# Editing an antibody Fv against a Chloroflexota ferredoxin subunit

The target was the ferredoxin subunit of a non-heme iron oxygenase from Chloroflexota.

Target sequence: MSDFRTIATTEQLPPGERIVVTVDENYIAVFNVGGTIYAIEDACTHDDGPLAEGMLIEDADNPKIECDRHGATFELKTGKPTFPAVVPIKRYPVRIEGNTIQIDVQSPY

Starting Fv, with heavy (H:) and light (L:) chains each numbered sequentially: VH: QVQLQESGPGLVKPSETLSLTCTVSGYSITSGYDWNWIRQPFGKGLEWMGYISYKGYTYFNPSLKNRVTISRDTSKNQFSLKLSSVTAADTAVYYCARNGELKRLKYWGQGTTVTVSS VL: DIQMTQSPSSLSASVGDRVTITCRASQDIFDSLNWYQQKPGKAPKLLIYYADNLESGVPSRFSGSGSGTDYTFTISSLQPEDIATYFCQQQLYRPPTFGGGTKLEIK

A model of the two together, with the target as the first chain:
């Protein structure tokens, strides 16, 4: 079952910005990297640290977020971690409808 | 039935650190949820100060980030607030609270009044 | 941070009156708005979530409406036990933020 929820407009999340949103039981970090929107669980799988507080590593082809506690990184496109994390982060499907940014909170991948 | 109770000094001198403890019964603070501090200056609205999660990570209101620390003592089932460099503007009722399943602040302590005065 | 502007700051009404309180967010919060009741000397109690959903056990005289940036809380027929301060709160964007409150008194 998909459940797309509007969480921002495109004007509210310009390139290079991030927000954290609360949808039902989830904290979700949302990043605009060069016009592409990524939505991920706001918790490092190694130490549960808030990923939205971390450093964005802006690789044009492979953007990553670095957890600020123990330095695990996660690819925003795939969720793939680096040591010390071994479990990928949850990602949420993103949809742009008109000027709205929507995430599907029921279909993490 | 989860219950929360704030404790700590009711009077704190300017420039010192405000320190409060929330004692939790009926639920272990390591078993789930976020464990929050909220304050309410007299006659004013509520201000969310931050939380410590059941796994121990913290998040603080950016407006207070340089002054606030939240910690826990899991053996006593307690979590604590420290607010440094207080001024009269920090005089308020302070509440601890736990969220429900949908992150809404549902279970609150009774509140404790802290006055910042010489 | 999302600023929540609540009005009026206080009001007096008679038992049986319809009471309306408004809340404005500084930007669209997509219906992620809660209403709390705080009786004197007590902690807040959640009444309404997601703009118009009654929390379990809340009397049906309480209701919420609105969308976008403008939200309204209504008591259809004021009762003596409704003496309280009422707060709105947005929950979509962290940090969660509250309105300044409306102190409701009975004439």
């Amino acid at each position: 079952m998909s459940d797309f929820r509007t969480i921002a407009t495109t004007e509210q999340l310009p390139p290079g910005e991030r927000i954290v949103v609360t949808v039902d039981e989830n904290y979700i970090a949302v990043f605009n990297v060069g016009g592409t929107i990524y939505a991920i669980e706001d918790a490092c799988t190694h130490d549960d640290g808030p990923l939205a507080e971390g450093m964005l590593i802006e690789d044009a082809d492979n953007p990553k977020i670095e957890c600020d506690r123990h330095g695990a990184t996660f690819e925003l496109k795939t969720g793939k971690p680096t040591f010390p994390a071994v479990v990928p982060i949850k990602r949420y499907p993103v949809r742009i409808e008109g000027n709205t940014i929507q995430i599907d909170v029921q279909s993490p991948y | 039935q989860v219950q929360l109770q704030e404790s700590g000094p009711g009077l704190v001198k300017p420039s010192e650190t405000l320190s409060l403890t929330c004692t939790v019964s009926g639920y272990s603070i390591t078993s789930g949820y976020d464990w929050n501090w909220i304050r309410q200056p007299f006659g004013k609205g509520l201000e969310w100060m931050g939380y410590i999660s059941y796994k121990g990570y913290t998040y603080f209101n950016p407006s207070l980030k340089n002054r606030v620390t939240i910690s826990r003592d899991t053996s006593k089932n307690q979590f604590s607030l420290k607010l440094s460099s207080v001024t009269a503007a920090d005089t308020a009722v302070y509440y601890c609270a736990r969220n429900g399943e949908l992150k809404r602040l549902k279970y609150w302590g009774q509140g404790t009044t802290v006055t910042v005065s010489s | 941070d999302i600023q929540m502007t609540q009005s009026p700051s206080s009001l007096s009404a008679s038992v049986g009156d319809r009471v309306t309180i408004t809340c404005r967010a500084s930007q669209d919060i997509f219906d992620s708005l809660n209403w709390y009741q705080q009786k004197p000397g007590k902690a807040p109690k959640l009444l309404i979530y997601y703009a118009d959903n009654l929390e379990s056990g809340v009397p049906s005289r309480f209701s919420g409406s609105g969308s976008g940036t403008d939200y309204t809380f209504t008591i259809s027929s004021l009762q003596p036990e409704d003496i309280a301060t009422y707060f709105c709160q947005q929950q979509l964007y962290r940090p969660p933020t509250f309105g300044g409150g409306t102190k409701l008194e009975i004439k």

Every structure and outcome here was predicted by computation, and none was measured.

## 1. H:Y59R

The first edit put arginine in place of H:Tyr59, a CDR-H2 residue that rested against the target's Glu53. Its predicted effect on affinity was beneficial, and this variant became the parent, the design on which further edits were made.

H:Arg59 formed a salt bridge with target Asp42, hydrogen-bonded to the backbone of Asp42 and Asp48, and lay against Pro50. A long, positive side chain with several hydrogen-bond donors probably suited this acidic loop, enough to outweigh the nearby like charge of target Arg69 and the loss of H:Lys55's contact with Asp48.

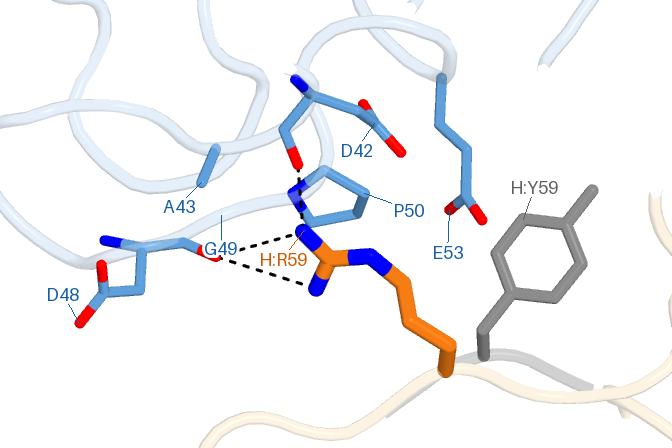
H:Y59R near target Asp42, Asp48, Pro50 and Glu53, with the old side chain gray, the new one orange and target residues blue. These views use one predicted model apiece and draw its polar contacts as dashes; only those that persist from model to model count as bonds in the text.

## 2. H:K103F

H:Lys103 in CDR-H3 lay across the target's Thr22, Glu25 and Tyr27, and was changed to phenylalanine. Against the target, this form was predicted to perform far worse than the parent.

The ring touched the same residues, so the contacts alone did not explain the drop. Lysine may have offered a favorable charge near acidic Glu25, along with a flexibility that the ring lacked.

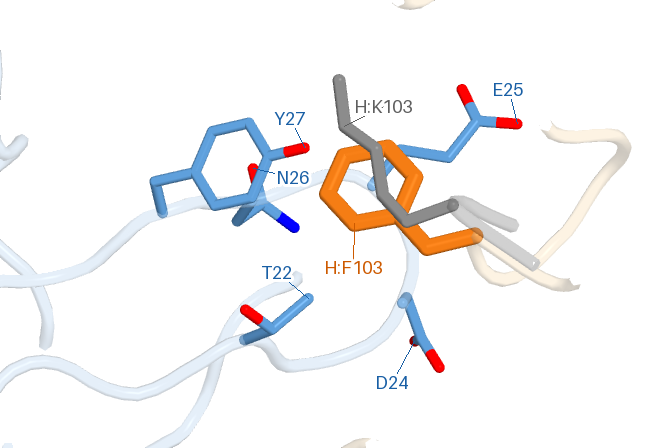
H:K103F beside target Thr22, Glu25 and Tyr27.

## 3. L:L92F

L:Leu92 in CDR-L3 nestled against target Ile7 and Val21, while its backbone hydrogen-bonded to that of Thr22. With phenylalanine in its place, the modelled complex appeared much less stable than the parent's.

The variant could not be placed reliably on the target, so its contacts were unknown. Both side chains are hydrophobic, which pointed to shape: the larger ring may have crowded the target's strands and disturbed the backbone pairing.

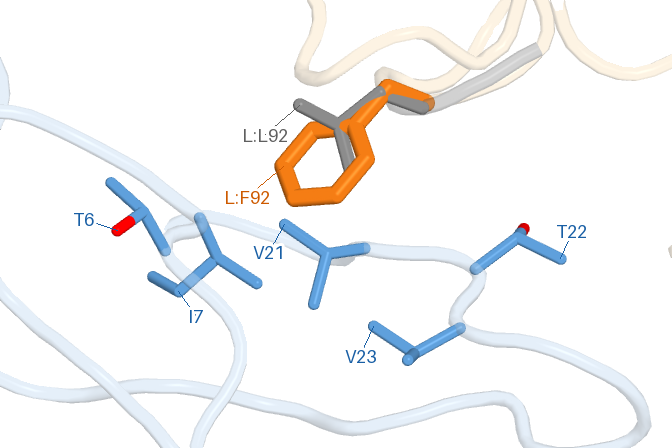
L:L92F overlaid on the parent's pose, near target Ile7, Val21 and Thr22.

## 4. H:R104A

H:Arg104 in CDR-H3 had no consistent contact with the target and was shortened to alanine. This variant was predicted to bind far less tightly than the parent.

No dependable binding arrangement emerged, and there was no direct contact whose loss could account for that. The arginine might have supported the shape of CDR-H3, or supplied longer-range attraction to an acidic target.

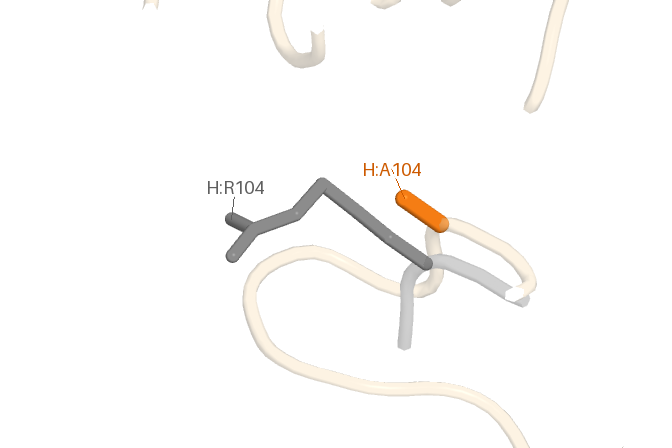
H:R104A overlaid on the parent's pose, with no target residue close enough to be drawn.

## 5. L:Y93R

Arginine replaced L:Tyr93, a CDR-L3 residue that hydrogen-bonded to the backbone of target Ile7 and leaned on Val21. In the predictions, L:Y93R appeared to impair binding severely.

The variant's position on the target was uncertain. Tyrosine had combined a nonpolar ring with a hydrogen-bonding group, a natural match for hydrophobic strands with exposed backbone. Arginine can also donate hydrogen bonds, but its charge was probably a poor fit there.

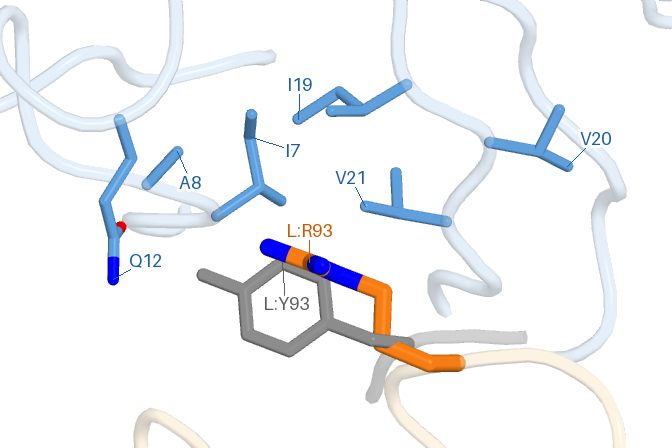
L:Y93R near target Ile7, Ile19 and Val21.

## 6. L:Q91D

L:Gln91 in CDR-L3 only grazed target Thr22 and was exchanged for aspartate. The expected effect on affinity was strongly detrimental.

L:Asp91 grazed Thr22 just as lightly, leaving the result unexplained by contacts. The added negative charge may have been unwelcome opposite an acidic target, or the glutamine may have helped organize the binder's own loops.

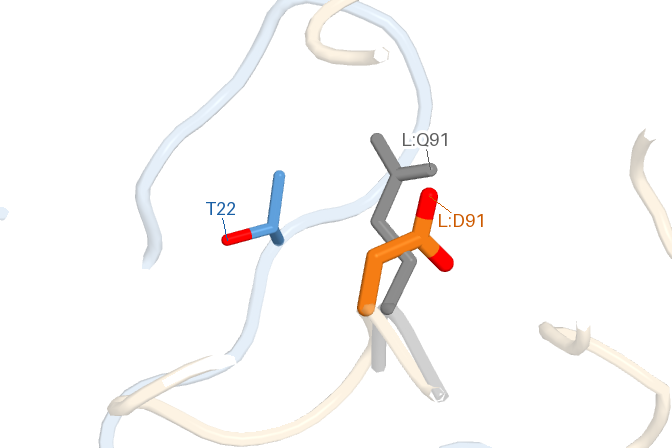
L:Q91D beside target Thr22.

## 7. H:K103I

This edit returned to H:Lys103, still lying over target Thr22, Glu25 and Tyr27, and substituted isoleucine. The isoleucine form was computed to perform worse than the parent, though by less than the phenylalanine form had.

H:Ile103 kept those neighbors, reached Asn26 and made a backbone-to-backbone hydrogen bond with Asp24. L:Tyr50 also gained a hydrogen bond to Asp24. Extra contacts therefore did not guarantee a better design. Both replacements removed a positive charge near Glu25, a plausible shared cause of their losses.

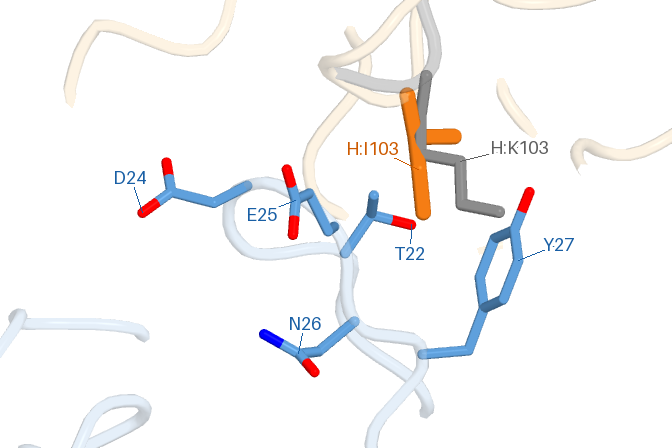
H:K103I among target Thr22, Asp24, Glu25, Asn26 and Tyr27.

## 8. L:F30N

L:Phe30 in CDR-L1 covered Thr6, Ile7 and Ala8 on a strand near the target's N terminus. When it became asparagine, the predicted complex looked far less stable than the parent's.

The modelling gave no trustworthy placement for this variant. A small polar amide probably could not replace the broad nonpolar surface that the ring had laid over the strand.

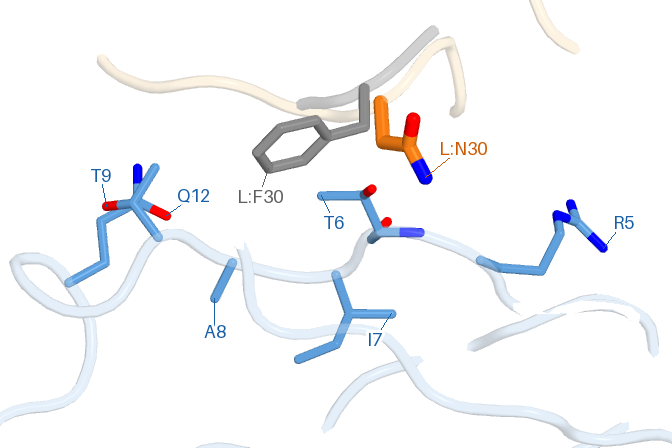
L:F30N overlaid on the parent's pose, near target Thr6, Ile7 and Ala8.

## 9. H:L102V

H:Leu102 in CDR-H3, which sat against target Asp24, was trimmed to valine. The variant was expected to bind about as tightly as the parent, and the edit was not kept.

H:Val102 still touched Asp24. Elsewhere, H:Lys55 gained a salt bridge with target Asp48 and H:Lys103 a backbone hydrogen bond with Asp24, without net benefit. Neither leucine nor valine can complement a carboxylate, which may be why exchanging them mattered so little.

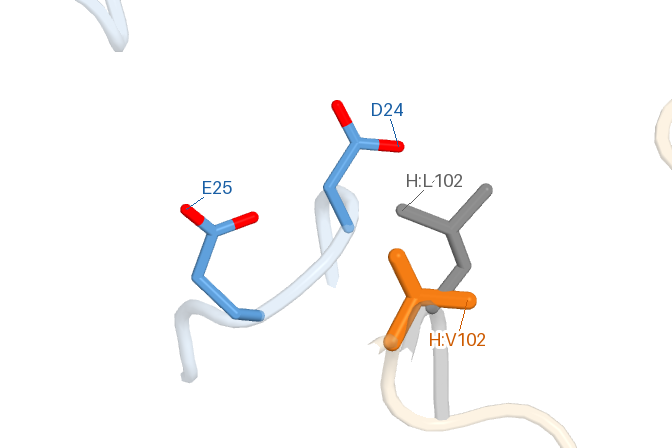
H:L102V beside target Asp24 and Glu25.

## 10. H:D34L

H:Asp34 in CDR-H1 both touched and hydrogen-bonded to target Tyr27, and was replaced by leucine. The edit appeared to weaken predicted binding greatly.

How the variant would sit on the target remained unresolved. Leucine is roughly similar in shape to aspartate, but its side chain cannot accept a hydrogen bond, so the polar link to Tyr27 was the likely loss. An acidic residue could apparently be useful even against this acidic target when it had a specific partner.

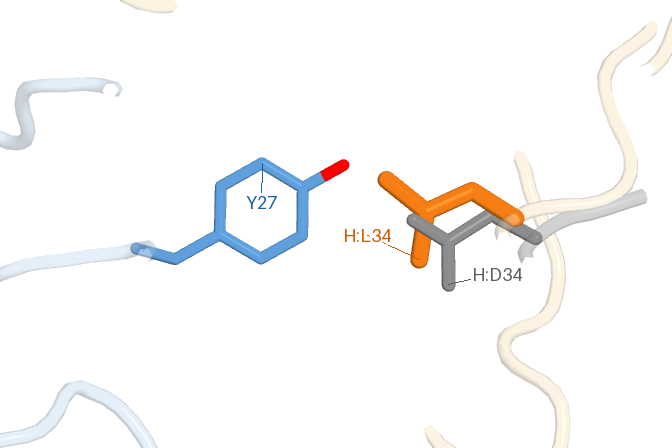
H:D34L overlaid on the parent's pose, beside target Tyr27.

## 11. H:Y57G

H:Tyr57 in CDR-H2 pressed against target Asp48, and the edit to glycine removed its side chain altogether. This form was predicted to perform far better against the target, and it became the parent, now carrying H:Y59R and H:Y57G.

The backbone of H:Gly57 hydrogen-bonded to Asp48. H:Ser53 gained a hydrogen bond to the same aspartate, H:Lys55 came back into contact with it, and L:Tyr50 hydrogen-bonded to target Asp24. The ring had probably been an obstacle, and its removal, perhaps helped by glycine's flexibility, let CDR-H2 settle around Asp48.

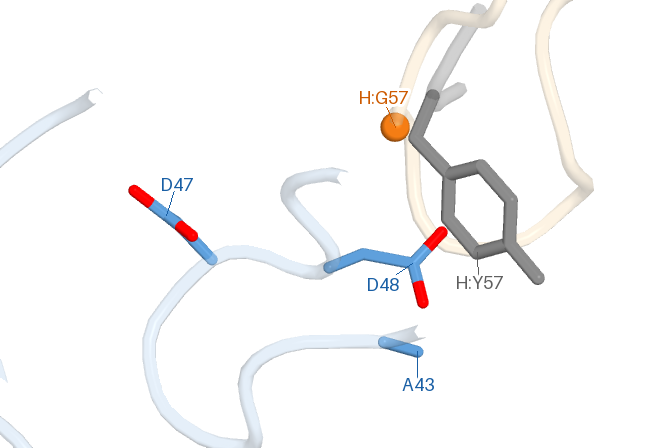
H:Y57G near target Ala43, Asp47 and Asp48.

## 12. H:R59M

Methionine replaced H:Arg59, which held the salt bridge to target Asp42, bonded to the backbone of Asp42 and Asp48, and touched Pro50. Carrying H:R59M, the computed complex appeared much less stable than the parent's.

Only the contact with Pro50 survived. Methionine is long and flexible but uncharged, so arginine's advantage over both it and the original tyrosine most likely came from the charged, hydrogen-bonding tip.

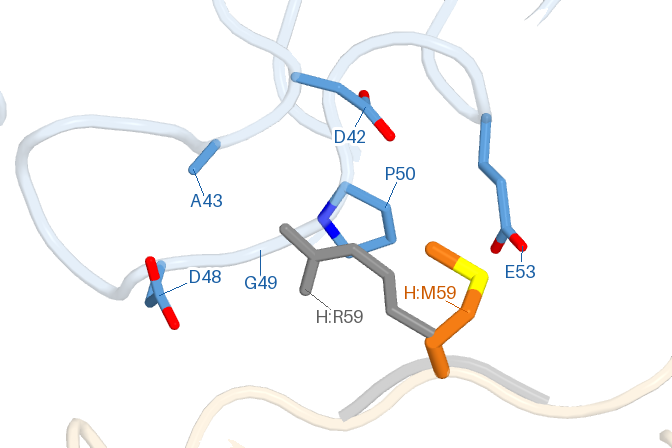
H:R59M near target Asp42, Asp48 and Pro50.

## 13. H:Y51L

H:Tyr51 in CDR-H2 rested on target Tyr27 and was changed to leucine. The variant was predicted to bind about as tightly as the parent, which stayed unchanged.

H:Leu51 merely brushed Tyr27, and H:Arg59 switched its salt bridge from target Asp42 to Asp48. Close contact between the aromatic rings seemed dispensable, at least with another uncharged, hydrophobic residue filling the position.

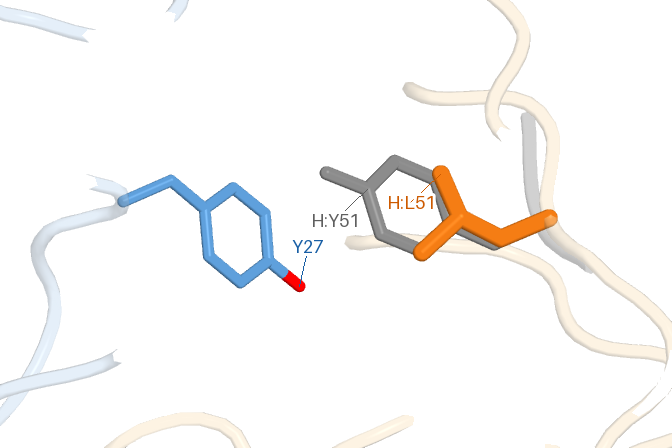
H:Y51L beside target Tyr27.

## 14. H:Y51K

The same H:Tyr51, still against target Tyr27, was next changed to lysine. H:Y51K appeared to damage predicted binding heavily.

H:Lys51 kept contact with Tyr27, and H:Arg59 now touched that residue too. However, H:Gly57 and H:Arg59 lost their hydrogen bonds to target Asp48, and L:Tyr50 lost its bond to Asp24. Since leucine had been tolerated, the new charge was a likelier culprit than the missing ring. It may have displaced H:Arg59 and unsettled the grip on the acidic loop.

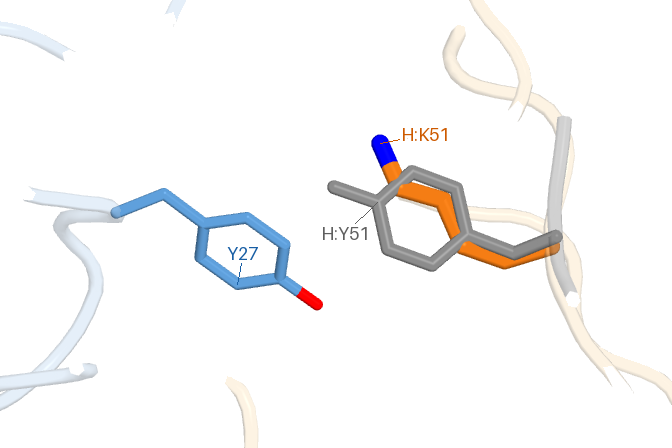
H:Y51K beside target Tyr27.

## 15. H:L102K

Lysine replaced H:Leu102, the CDR-H3 residue lying against target Asp24. The predicted effect on affinity was beneficial, and the edit was kept.

H:Lys102 stayed against Asp24, added a salt bridge to it, and hydrogen-bonded through its backbone to target Glu25. L:Tyr50 gave up its hydrogen bond to Asp24. Unlike leucine or valine, lysine offered this acidic loop an opposite charge, which probably more than repaid that loss.

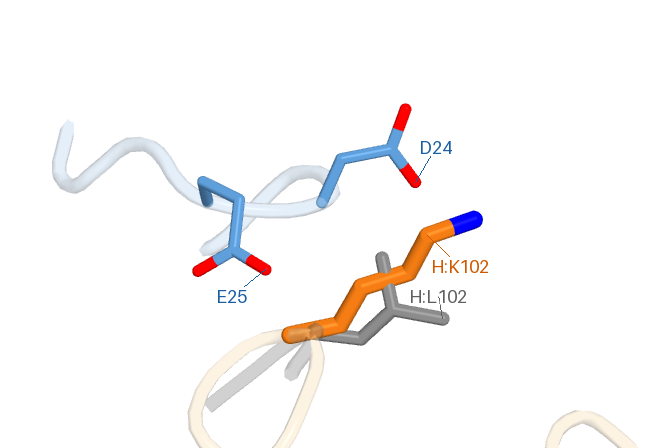
H:L102K beside target Asp24 and Glu25.

## What the predictions favored

The best design carried H:Y57G, H:Y59R and H:L102K. It was predicted to bind far better than the starting Fv, and its interface was modelled with confidence.

Final sequence: VH: QVQLQESGPGLVKPSETLSLTCTVSGYSITSGYDWNWIRQPFGKGLEWMGYISYKGGTRFNPSLKNRVTISRDTSKNQFSLKLSSVTAADTAVYYCARNGEKKRLKYWGQGTTVTVSS VL: DIQMTQSPSSLSASVGDRVTITCRASQDIFDSLNWYQQKPGKAPKLLIYYADNLESGVPSRFSGSGSGTDYTFTISSLQPEDIATYFCQQQLYRPPTFGGGTKLEIK

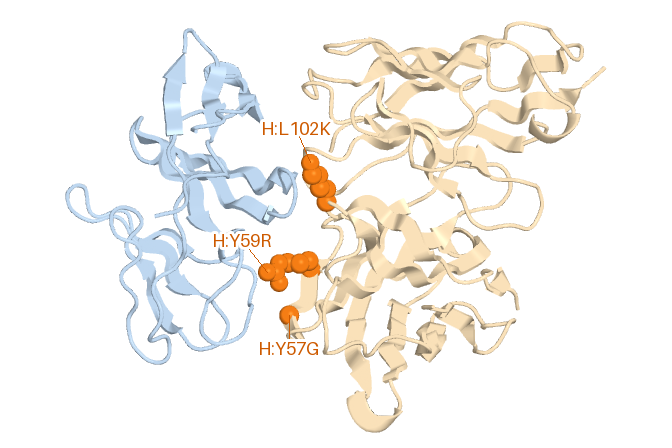
The whole final complex, with the target pale blue, the binder pale orange and the side chains that differ from the start shown as orange spheres.

On the heavy chain, the predictions favored positive side chains placed at the target's acidic loops: H:Arg59 at Asp42 and Asp48, H:Lys102 at Asp24, and H:Lys103 near Glu25. They preferred glycine to tyrosine at H:57, apparently to let CDR-H2 hydrogen-bond to Asp48. Facing target Tyr27, they favored a hydrogen-bonding aspartate at H:34 and an uncharged tyrosine or leucine at H:51.

On the light chain, they favored nonpolar surface of the right shape against the target strands bearing Ile7 and Val21, supplied by L:Phe30, L:Leu92 and L:Tyr93, with hydrogen bonds to the target's backbone. L:Arg94 also bonded to the backbone of Val20 and formed a salt bridge with Asp42, although no edit tested its importance.

The predictions argued against adding positive charge indiscriminately, since it fared badly at H:51 and L:93. They also disfavored hydrophobic replacements at H:34, H:59 and H:103, a larger ring at L:92 and a small polar residue at L:30. Finally, they favored keeping H:Arg104 and L:Gln91, which made little or no contact with the target yet proved costly to change.